# Mutating a nanobody against a DUF3024 family protein

The target was a DUF3024 family protein from Paraperlucidibaca: MMDSRLQTRVKDHLDVLMADIRPQPSERKNHDFSYRLSEALFIIEKQEPHENSDVITSTPLVKVLHLEEPEAWALYVLNDESNWQAYETTSTAADLAQALVAVRSIIASKASEQLIGDNV

The starting nanobody, numbered sequentially along its chain, was: EVQLVESGGGLVQPGGSLRLSCAASDYTFSILAAGWYRQAPGKGREFVAAILSVGATYYADSVKGRFTISRDNSKNTVYLQMNSLRAEDTAVYYCAADFERDPFDYYWGQGTQVTVSS

Structure prediction before any mutation:
């Protein structure tokens, strides 16, 4: 679990990440990114419009779990069955900076996978 | 909603052993990561051990070499084998788990009492 000082540090880094990856404000109704942070973990989500309503679909991209002793950051991605599984390239990182490098790589990889299936 | 059910607590003499179990109540949800935490009266909650889906294990320095965390995926259950118990291990032990299908946060059990006393 993360103490309040660590949660604040993580929040600050996630806010920087959002500033880097979120589209221009005028485009955010078409797709966007957000995060969720608890004392145990954080999740990066992609937000996309639902084809038949005003509903925005939130799709998790990556989950990062904090471990205390020794400090480690476990990384998970969704598999083809929409279940979390360990990220094979980097299943754990020794510090937050390394975890966020892996997070950025995962997000970049998801962007390059083409979202044509989502434009129906 | 998933529920965690802890069992195996009790009264034991110093140097004794106990095995705690934590079972998920909903069979359709697999445990992604799980841990044990403990709380003695008047103290904050303390990390004890964790196990990840890839099998990696983590231990507080105070329990290393005495406690072993393990899991049985076929039963969706996590275990804590506690050996060489000391009076300082007296606490309520809580299981916490995250699941491969659930969205966001750890779930917590109700706790099981471990008392190490002559």
């Amino acid at each position: 679990m993360m103490d309040s000082r660590l949660q604040t540090r993580v929040k600050d880094h996630l806010d920087v990440l959002m500033a880097d990856i979120r589209p221009q404000p005028s485009e955010r109704k078409n797709h966007d990114f957000s995060y969720r942070l608890s004392e145990a973990l954080f999740i990066i989500e992609k937000q996309e419009p639902h084809e038949n309503s005003d509903v925005i679909t939130s799709t998790p991209l990556v989950k990062v779990l904090h471990l205390e002793e020794p400090e480690a950051w476990a990384l998970y991605v969704l598999n083809d069955e929409s279940n979390w599984q360990a990220y094979e390239t980097t299943s754990t990182a020794a510090d937050l900076a390394q975890a966020l490098v892996a997070v950025r790589s995962i997000i970049a990889s998801k962007a390059s996978e083409q979202l044509i299936g989502d434009n129906v | 909603e998933v529920q965690l059910v802890e069992s195996g607590g009790g009264l034991v003499q110093p140097g004794g052993s106990l095995r705690l179990s934590c079972a998920a109540s909903d069979y359709t949800f697999s445990i992604l990561a799980a841990g044990w935490y403990r709380q003695a009266p008047g103290k904050g909650r303390e990390f004890v051990a964790a196990i990840l889906s890839v099998g990696a294990t983590y231990y507080a320095d105070s329990v290393k070499g005495r406690f072993t965390i393990s899991r049985d995926n076929s039963k969706n259950t996590v275990y804590l084998q506690m050996n060489s118990l000391r009076a300082e291990d007296t606490a309520v032990y809580y299981c916490a788990a995250d699941f491969e299908r659930d969205p966001f946060d750890y779930y917590w059990g109700q706790g099981t009492q471990v008392t190490v006393s002559s």

All outcomes were computed from predicted structures, and nothing was measured.

## Round 1: A33F and L52F

The A33F and L52F mutations were predicted to compromise affinity severely. In the binder, Ala33 of CDR1 had grazed target Leu65 and Tyr76, while Leu52 of CDR2 had rested against target Leu67 and Ala74. The mutant could not be placed reliably on the target. Two added rings may have overcrowded this hydrophobic patch, and neither was kept.

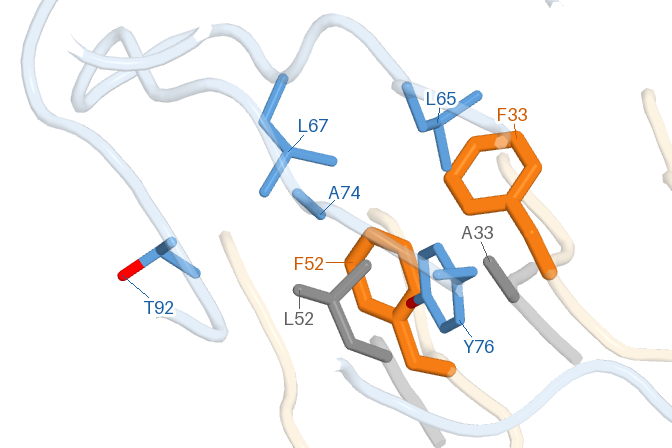
L52F and A33F, with old side chains in gray, new ones in orange, and target Leu65, Leu67, Ala74 and Tyr76 in blue. In every panel, a dashed line is a polar contact in that particular model; the discussion ignores those that don't recur across predictions.

## Round 2: R101Q

Following R101Q, the modelled complex showed improved binding. Arg101 in CDR3 had hydrogen-bonded to target Asn83, which the shorter, neutral glutamine only brushed. Binder Asp61 also lost a backbone hydrogen bond to target Glu69. These losses did not explain the gain, but R101Q entered the parent sequence.

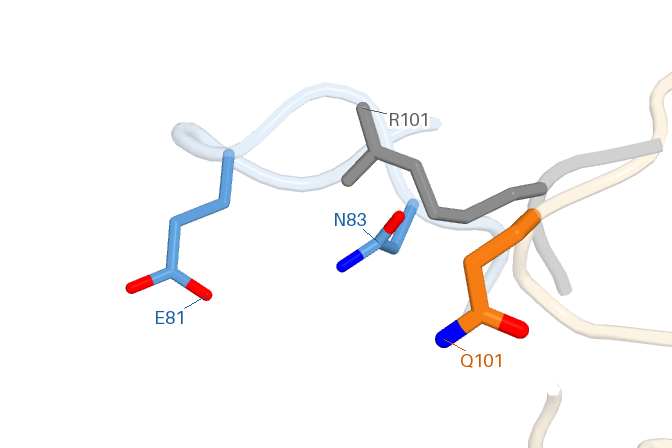
R101Q beside target Glu81 and Asn83.

## Round 3: D98W

Following D98W, the binder was expected to bind far less tightly. Asp98 in CDR3 had formed a salt bridge with target Lys63, and with tryptophan there no dependable complex emerged. Losing the negative charge, adding a bulky ring, or both could have been responsible. Asp98 stayed.

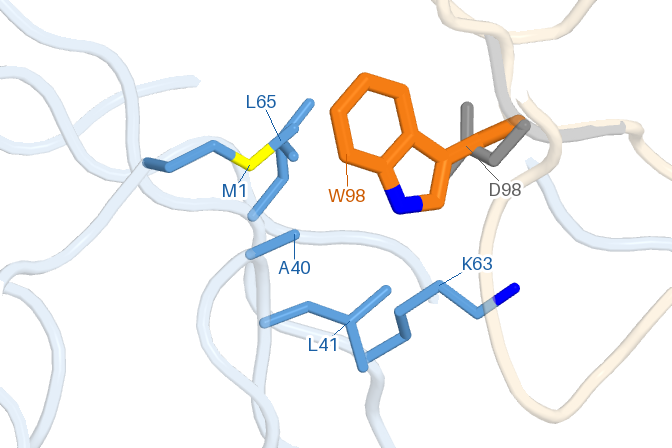
D98W with target Met1, Ala40, Leu41, Lys63 and Leu65.

## Round 4: E100I and Q101D

The E100I and Q101D mutations sharply reduced predicted affinity and were discarded. In CDR3, Glu100 had shared a backbone-to-backbone hydrogen bond with target Trp84, and Gln101 had lightly touched target Asn83. The mutant's position was uncertain. Isoleucine branches next to the backbone and might have strained that bond, although its effect could not be separated from the aspartate's.

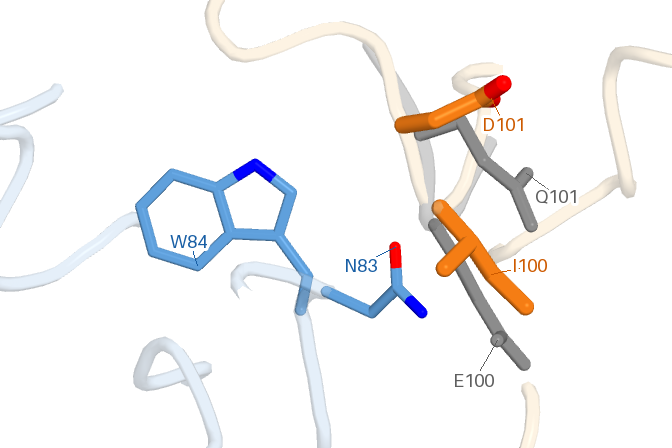
E100I and Q101D near target Asn83 and Trp84.

## Round 5: Y106Q

Following Y106Q, the modelled complex showed impaired binding. Tyr106 in CDR3 had packed against target Met1, Ala40 and Leu65, whereas glutamine only skimmed the first two. Binder Asp98 lost its salt bridge to target Lys63, and new contacts from binder Asp61, Pro103 and Phe104 did not compensate. A polar amide probably suited this nonpolar patch poorly, and the parent sequence stood.

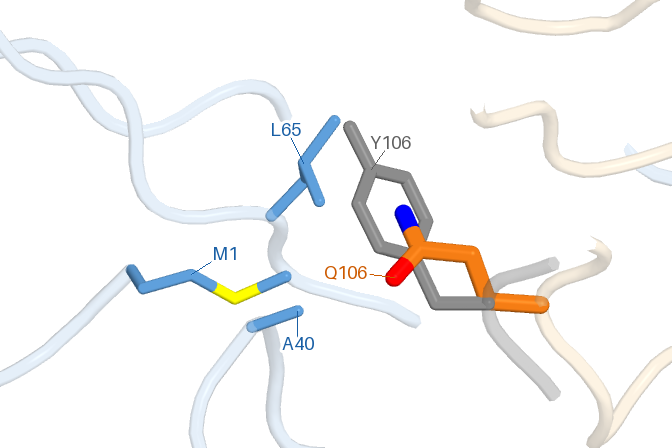
Y106Q with target Met1, Ala40 and Leu65.

## Round 6: S53D and E100M

Following S53D and E100M, the binder was expected to bind more tightly, and both were carried forward. Ser53 in CDR2 had scarcely reached target Tyr76 and Ala86; aspartate, a good hydrogen-bond acceptor, both bonded to Tyr76 and packed against it. Met100 preserved the backbone bond to target Trp84.

Elsewhere, binder Arg45 gained a salt bridge with target Glu39, and binder Asp61 and Asp102 gained backbone hydrogen bonds to target Glu69 and Lys63, respectively. Neither mutation could be credited alone.

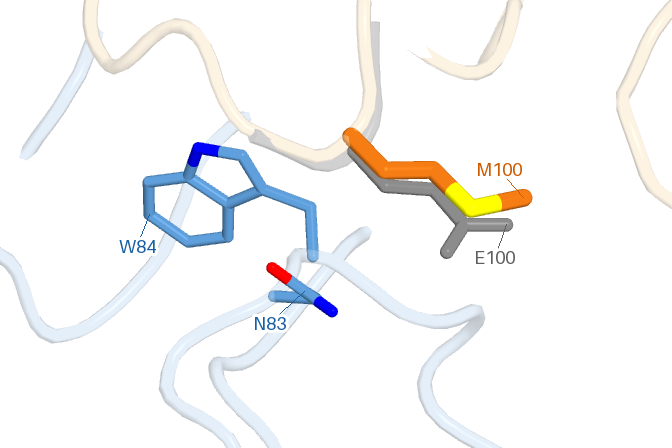
E100M beside target Asn83 and Trp84.

## Round 7: M100L

The M100L mutation was predicted to compromise affinity greatly and was rejected. Met100 had bonded to target Trp84 through its backbone, which leucine could also supply, yet no credible binding arrangement was found. Since both residues are hydrophobic and similar in size, leucine's branched shape may have fitted the loop less well.

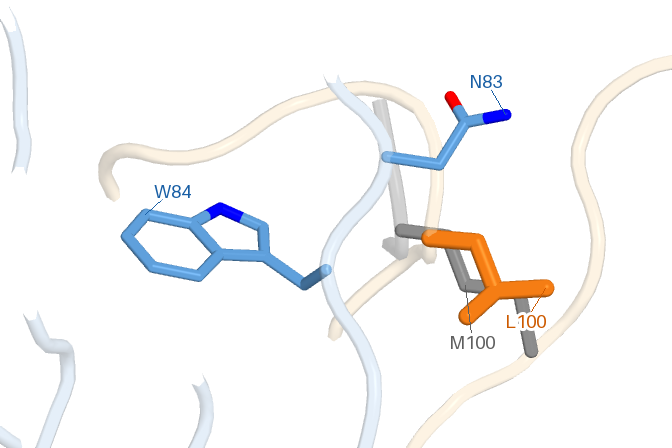
M100L beside target Asn83 and Trp84.

## Round 8: A33Y

Following A33Y, the complex showed greatly impaired binding in the prediction. Ala33 had made slight contact with target Leu65 and Tyr76, and the tyrosine variant could not be positioned with confidence. This single mutation suggested that the CDR1 site lacked room for a ring. Alanine was retained.

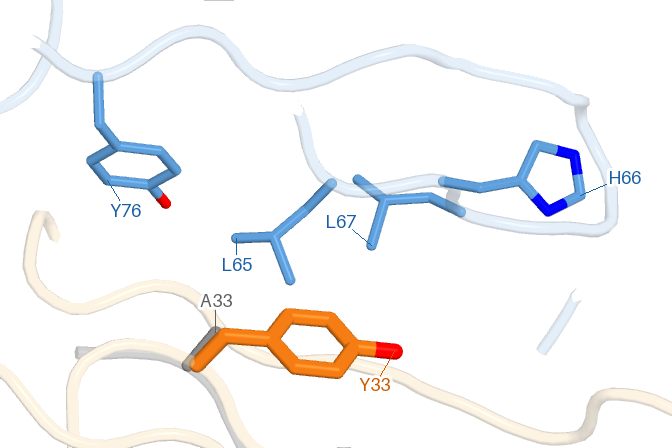
A33Y with target Leu65, His66, Leu67 and Tyr76.

## Round 9: M100V

Following M100V, the binder was expected to bind much less tightly. No trustworthy structure showed what became of the backbone bond to target Trp84. Valine, like leucine, branches close to the main chain, which strengthened the inference that such branching was unwelcome here. Met100 remained.

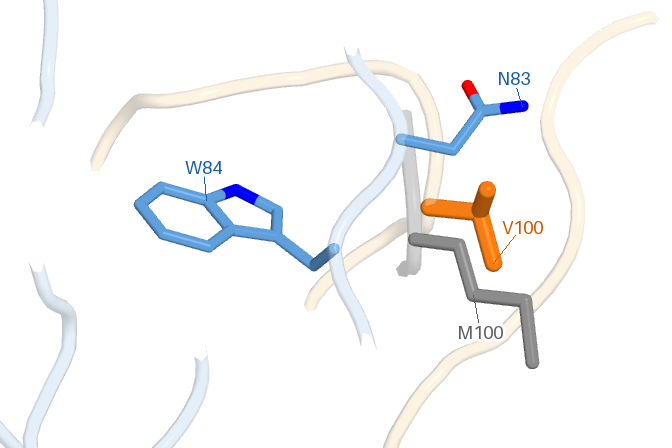
M100V near target Asn83 and Trp84.

## Round 10: V54L and Y58E

The V54L and Y58E mutations caused a large loss of predicted affinity and were dropped. In CDR2, Val54 had just reached target Ala86, while Tyr58 had lain against target Leu67, Pro70 and Ala72. The mutant gave no reliable complex. Trading a ring for a negative charge near target Glu68 and Glu69 was a plausible cause, though Leu54 may have contributed.

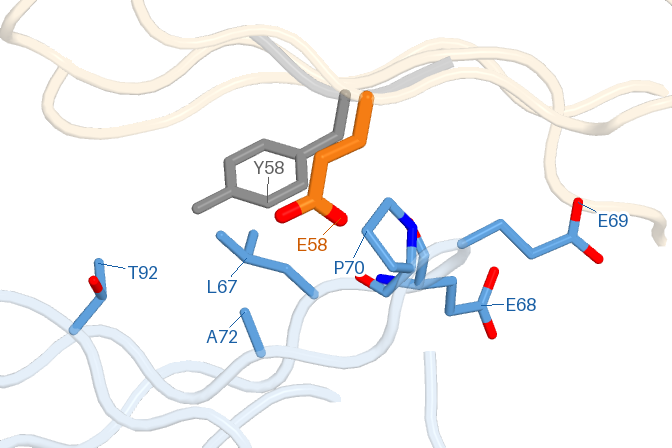
Y58E with target Leu67, Glu68, Glu69, Pro70 and Ala72.

## Round 11: D53S and M100I

Following D53S and M100I, computed binding was severely impaired, and neither was kept. The pair removed the aspartate that had engaged target Tyr76 and put a branched residue where CDR3 had bonded to target Trp84. Either could have hurt, and the modelled arrangement was too uncertain to interpret.

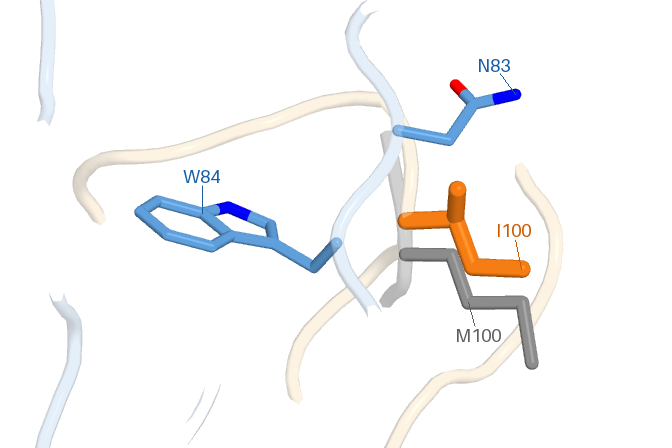
M100I near target Asn83 and Trp84.

## Round 12: D102S

Following D102S, the binder was predicted to bind more tightly. Serine kept this CDR3 position's backbone hydrogen bonds to target Lys63 and Trp84. Binder Tyr58 gained packing against target Glu69, as did binder Asp98 against target Lys63. However, the binder lost the Arg45 salt bridge, the packing of Asp53, and a hydrogen bond from Asp105 to target Ser38. A small, neutral side chain may have let the loop settle better. D102S joined the parent sequence.

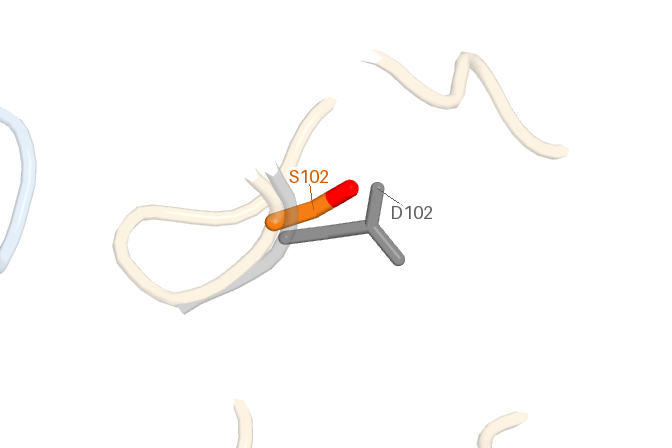
D102S, with no target residue close enough to be drawn.

## Round 13: L32F and Y59W

The L32F and Y59W mutations were predicted to weaken affinity drastically and were set aside. Leu32 in CDR1 had nestled against target Tyr76 and Trp84, and Tyr59 in CDR2 had bonded backbone to backbone with target Glu69. Both replacements were larger, so crowding was possible, but no convincing complex was available to locate it.

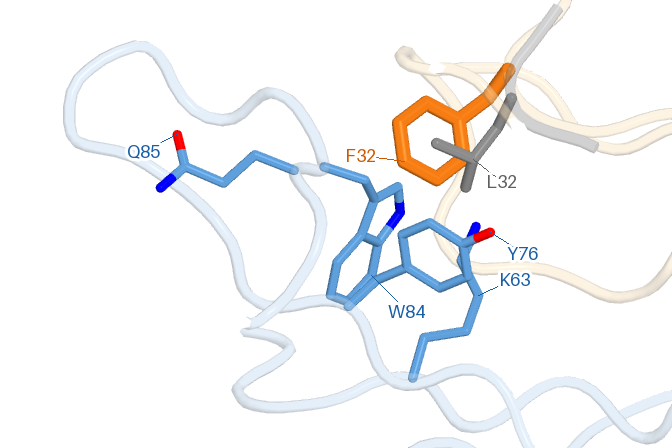
L32F with target Lys63, Tyr76, Trp84 and Gln85.

## Round 14: M100L with Ser102 in place

Following M100L, the modelled complex showed impaired binding, though less severely than in round 7. Leu100 kept the backbone bond to target Trp84 and added packing against target Asn83, while binder Tyr58 lost its packing with target Glu69. An extra local contact thus did not guarantee a better interface, and methionine stayed.

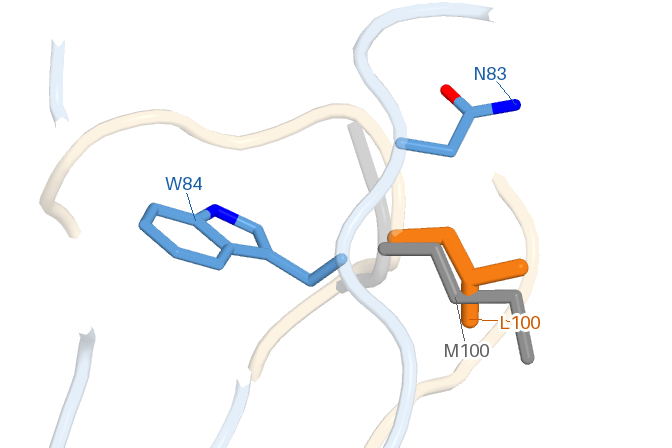
M100L with target Asn83 and Trp84.

## Round 15: D53R and S102F

Following D53R and S102F, the binder was expected to bind far less tightly. Arg53 lost the hydrogen bond to target Tyr76 and found no lasting partner. Phe102 merely grazed target Trp84, giving up both of serine's backbone bonds. Binder Tyr58, Asp98 and Phe104 each lost some packing, although Met100 gained some. The large side chains may have displaced their loops, and neither was retained.

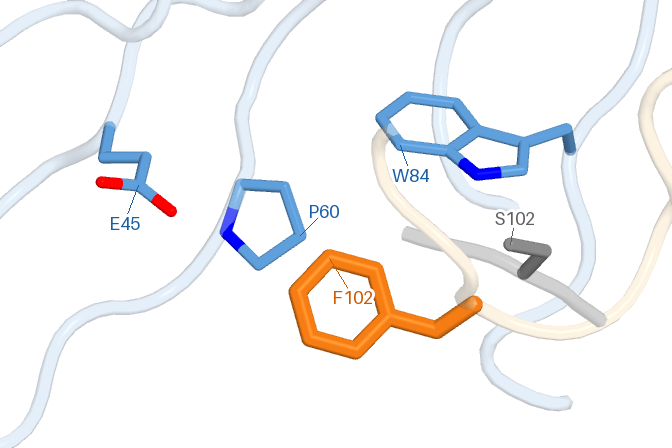
S102F with target Glu45, Pro60 and Trp84.

## Round 16: Y58F and Y106I

The Y58F and Y106I mutations boosted predicted affinity and entered the parent sequence together. Phe58 still packed against target Leu67 and Ala72, but no longer against Glu69 or Pro70. Ile106 kept target Ala40 and exchanged Met1 and Leu65 for Leu41. Unlike the earlier glutamate and glutamine, both residues were nonpolar, which probably suited these patches. Their separate contributions remained unknown.

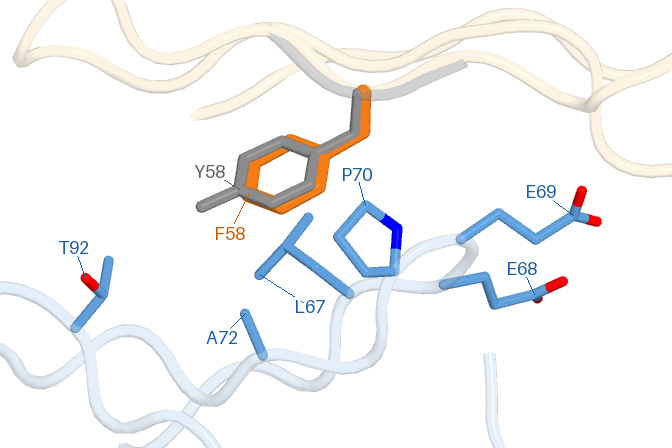
Y58F with target Leu67, Glu68, Glu69, Pro70 and Ala72.

## Round 17: S102D

Following S102D, the modelled complex showed weaker binding. Aspartate maintained the backbone bonds to target Lys63 and Trp84, and binder Asp105 regained its bond to target Ser38. However, binder Phe104 lost packing against target Leu37, Ser38 and Leu41. Residue 102 therefore seemed to act indirectly, through the seating of CDR3. Serine was kept.

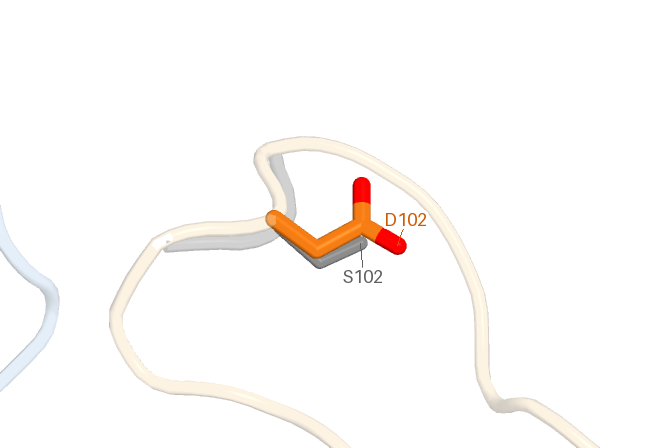
S102D, with no target residue near enough to appear.

## Round 18: A33S and S102D

Following A33S and S102D, the binder was expected to bind much less tightly, and both were rejected. Ser33, like alanine, lightly touched target Leu65 and Tyr76, but Asp102 now only brushed target Lys63 and Trp84. Binder Asp98 and Phe104 lost packing contacts, while binder Pro103 gained them with target Pro60 and Trp84. The setback exceeded that of S102D alone, suggesting that even a small polar group at position 33 was costly in this setting.

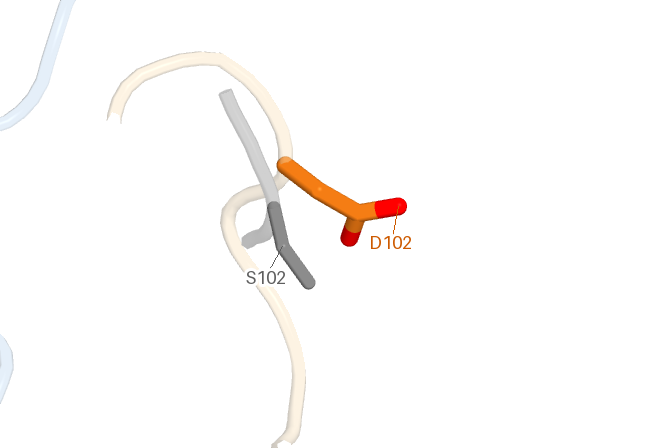
S102D, shown without target residues because none lay close enough.

## The final design

The best design came from round 16 and carried S53D, Y58F, E100M, R101Q, D102S and Y106I. It was predicted to bind far better than the starting nanobody, with a confidently modelled interface.

Its sequence was: EVQLVESGGGLVQPGGSLRLSCAASDYTFSILAAGWYRQAPGKGREFVAAILDVGATFYADSVKGRFTISRDNSKNTVYLQMNSLRAEDTAVYYCAADFMQSPFDIYWGQGTQVTVSS

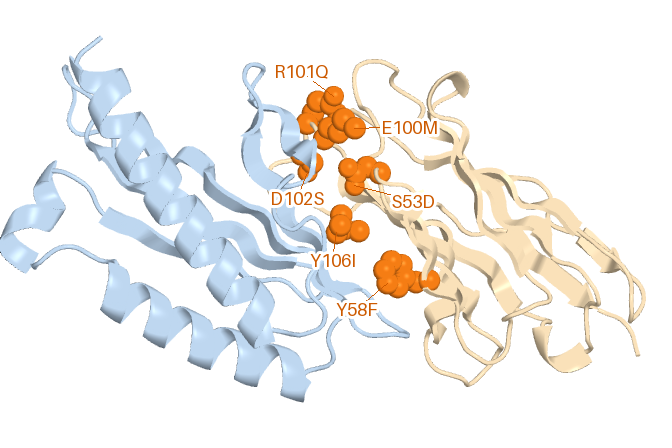
The final complex, with the target in pale blue, the binder in pale orange and the side chains that differed from the start as orange spheres.

## What the target wanted from a binder

The predictions favored nonpolar side chains over the target's strands and adjoining loops: binder Leu32 against target Tyr76 and Trp84, Leu52 and Phe58 around target Leu67, Phe104 across target Arg36, Leu37, Ser38, Leu41 and Ile43, and Ile106 against target Ala40 and Leu41. In the unmutated framework, Tyr37 and Trp108 met target Met1, Phe47 and Asp61 met target Glu69, and Arg45 paired with target Glu39 in the final model.

Among polar contacts, they favored binder Asp98 opposite target Lys63 and binder Asp53 beside target Tyr76. The CDR3 stretch that made backbone bonds to the target fared best with unbranched methionine at 100, glutamine at 101 and small, neutral serine at 102.

Single mutations argued against tyrosine at binder position 33, tryptophan at 98, leucine or valine at 100, aspartate at 102 and glutamine at 106. Larger residues at 32, 52, 54 and 59, serine or phenylalanine at 33, arginine at 53, glutamate at 58, isoleucine at 100, aspartate at 101 and phenylalanine at 102 were tried only in pairs, so the predicted case for avoiding each was less certain.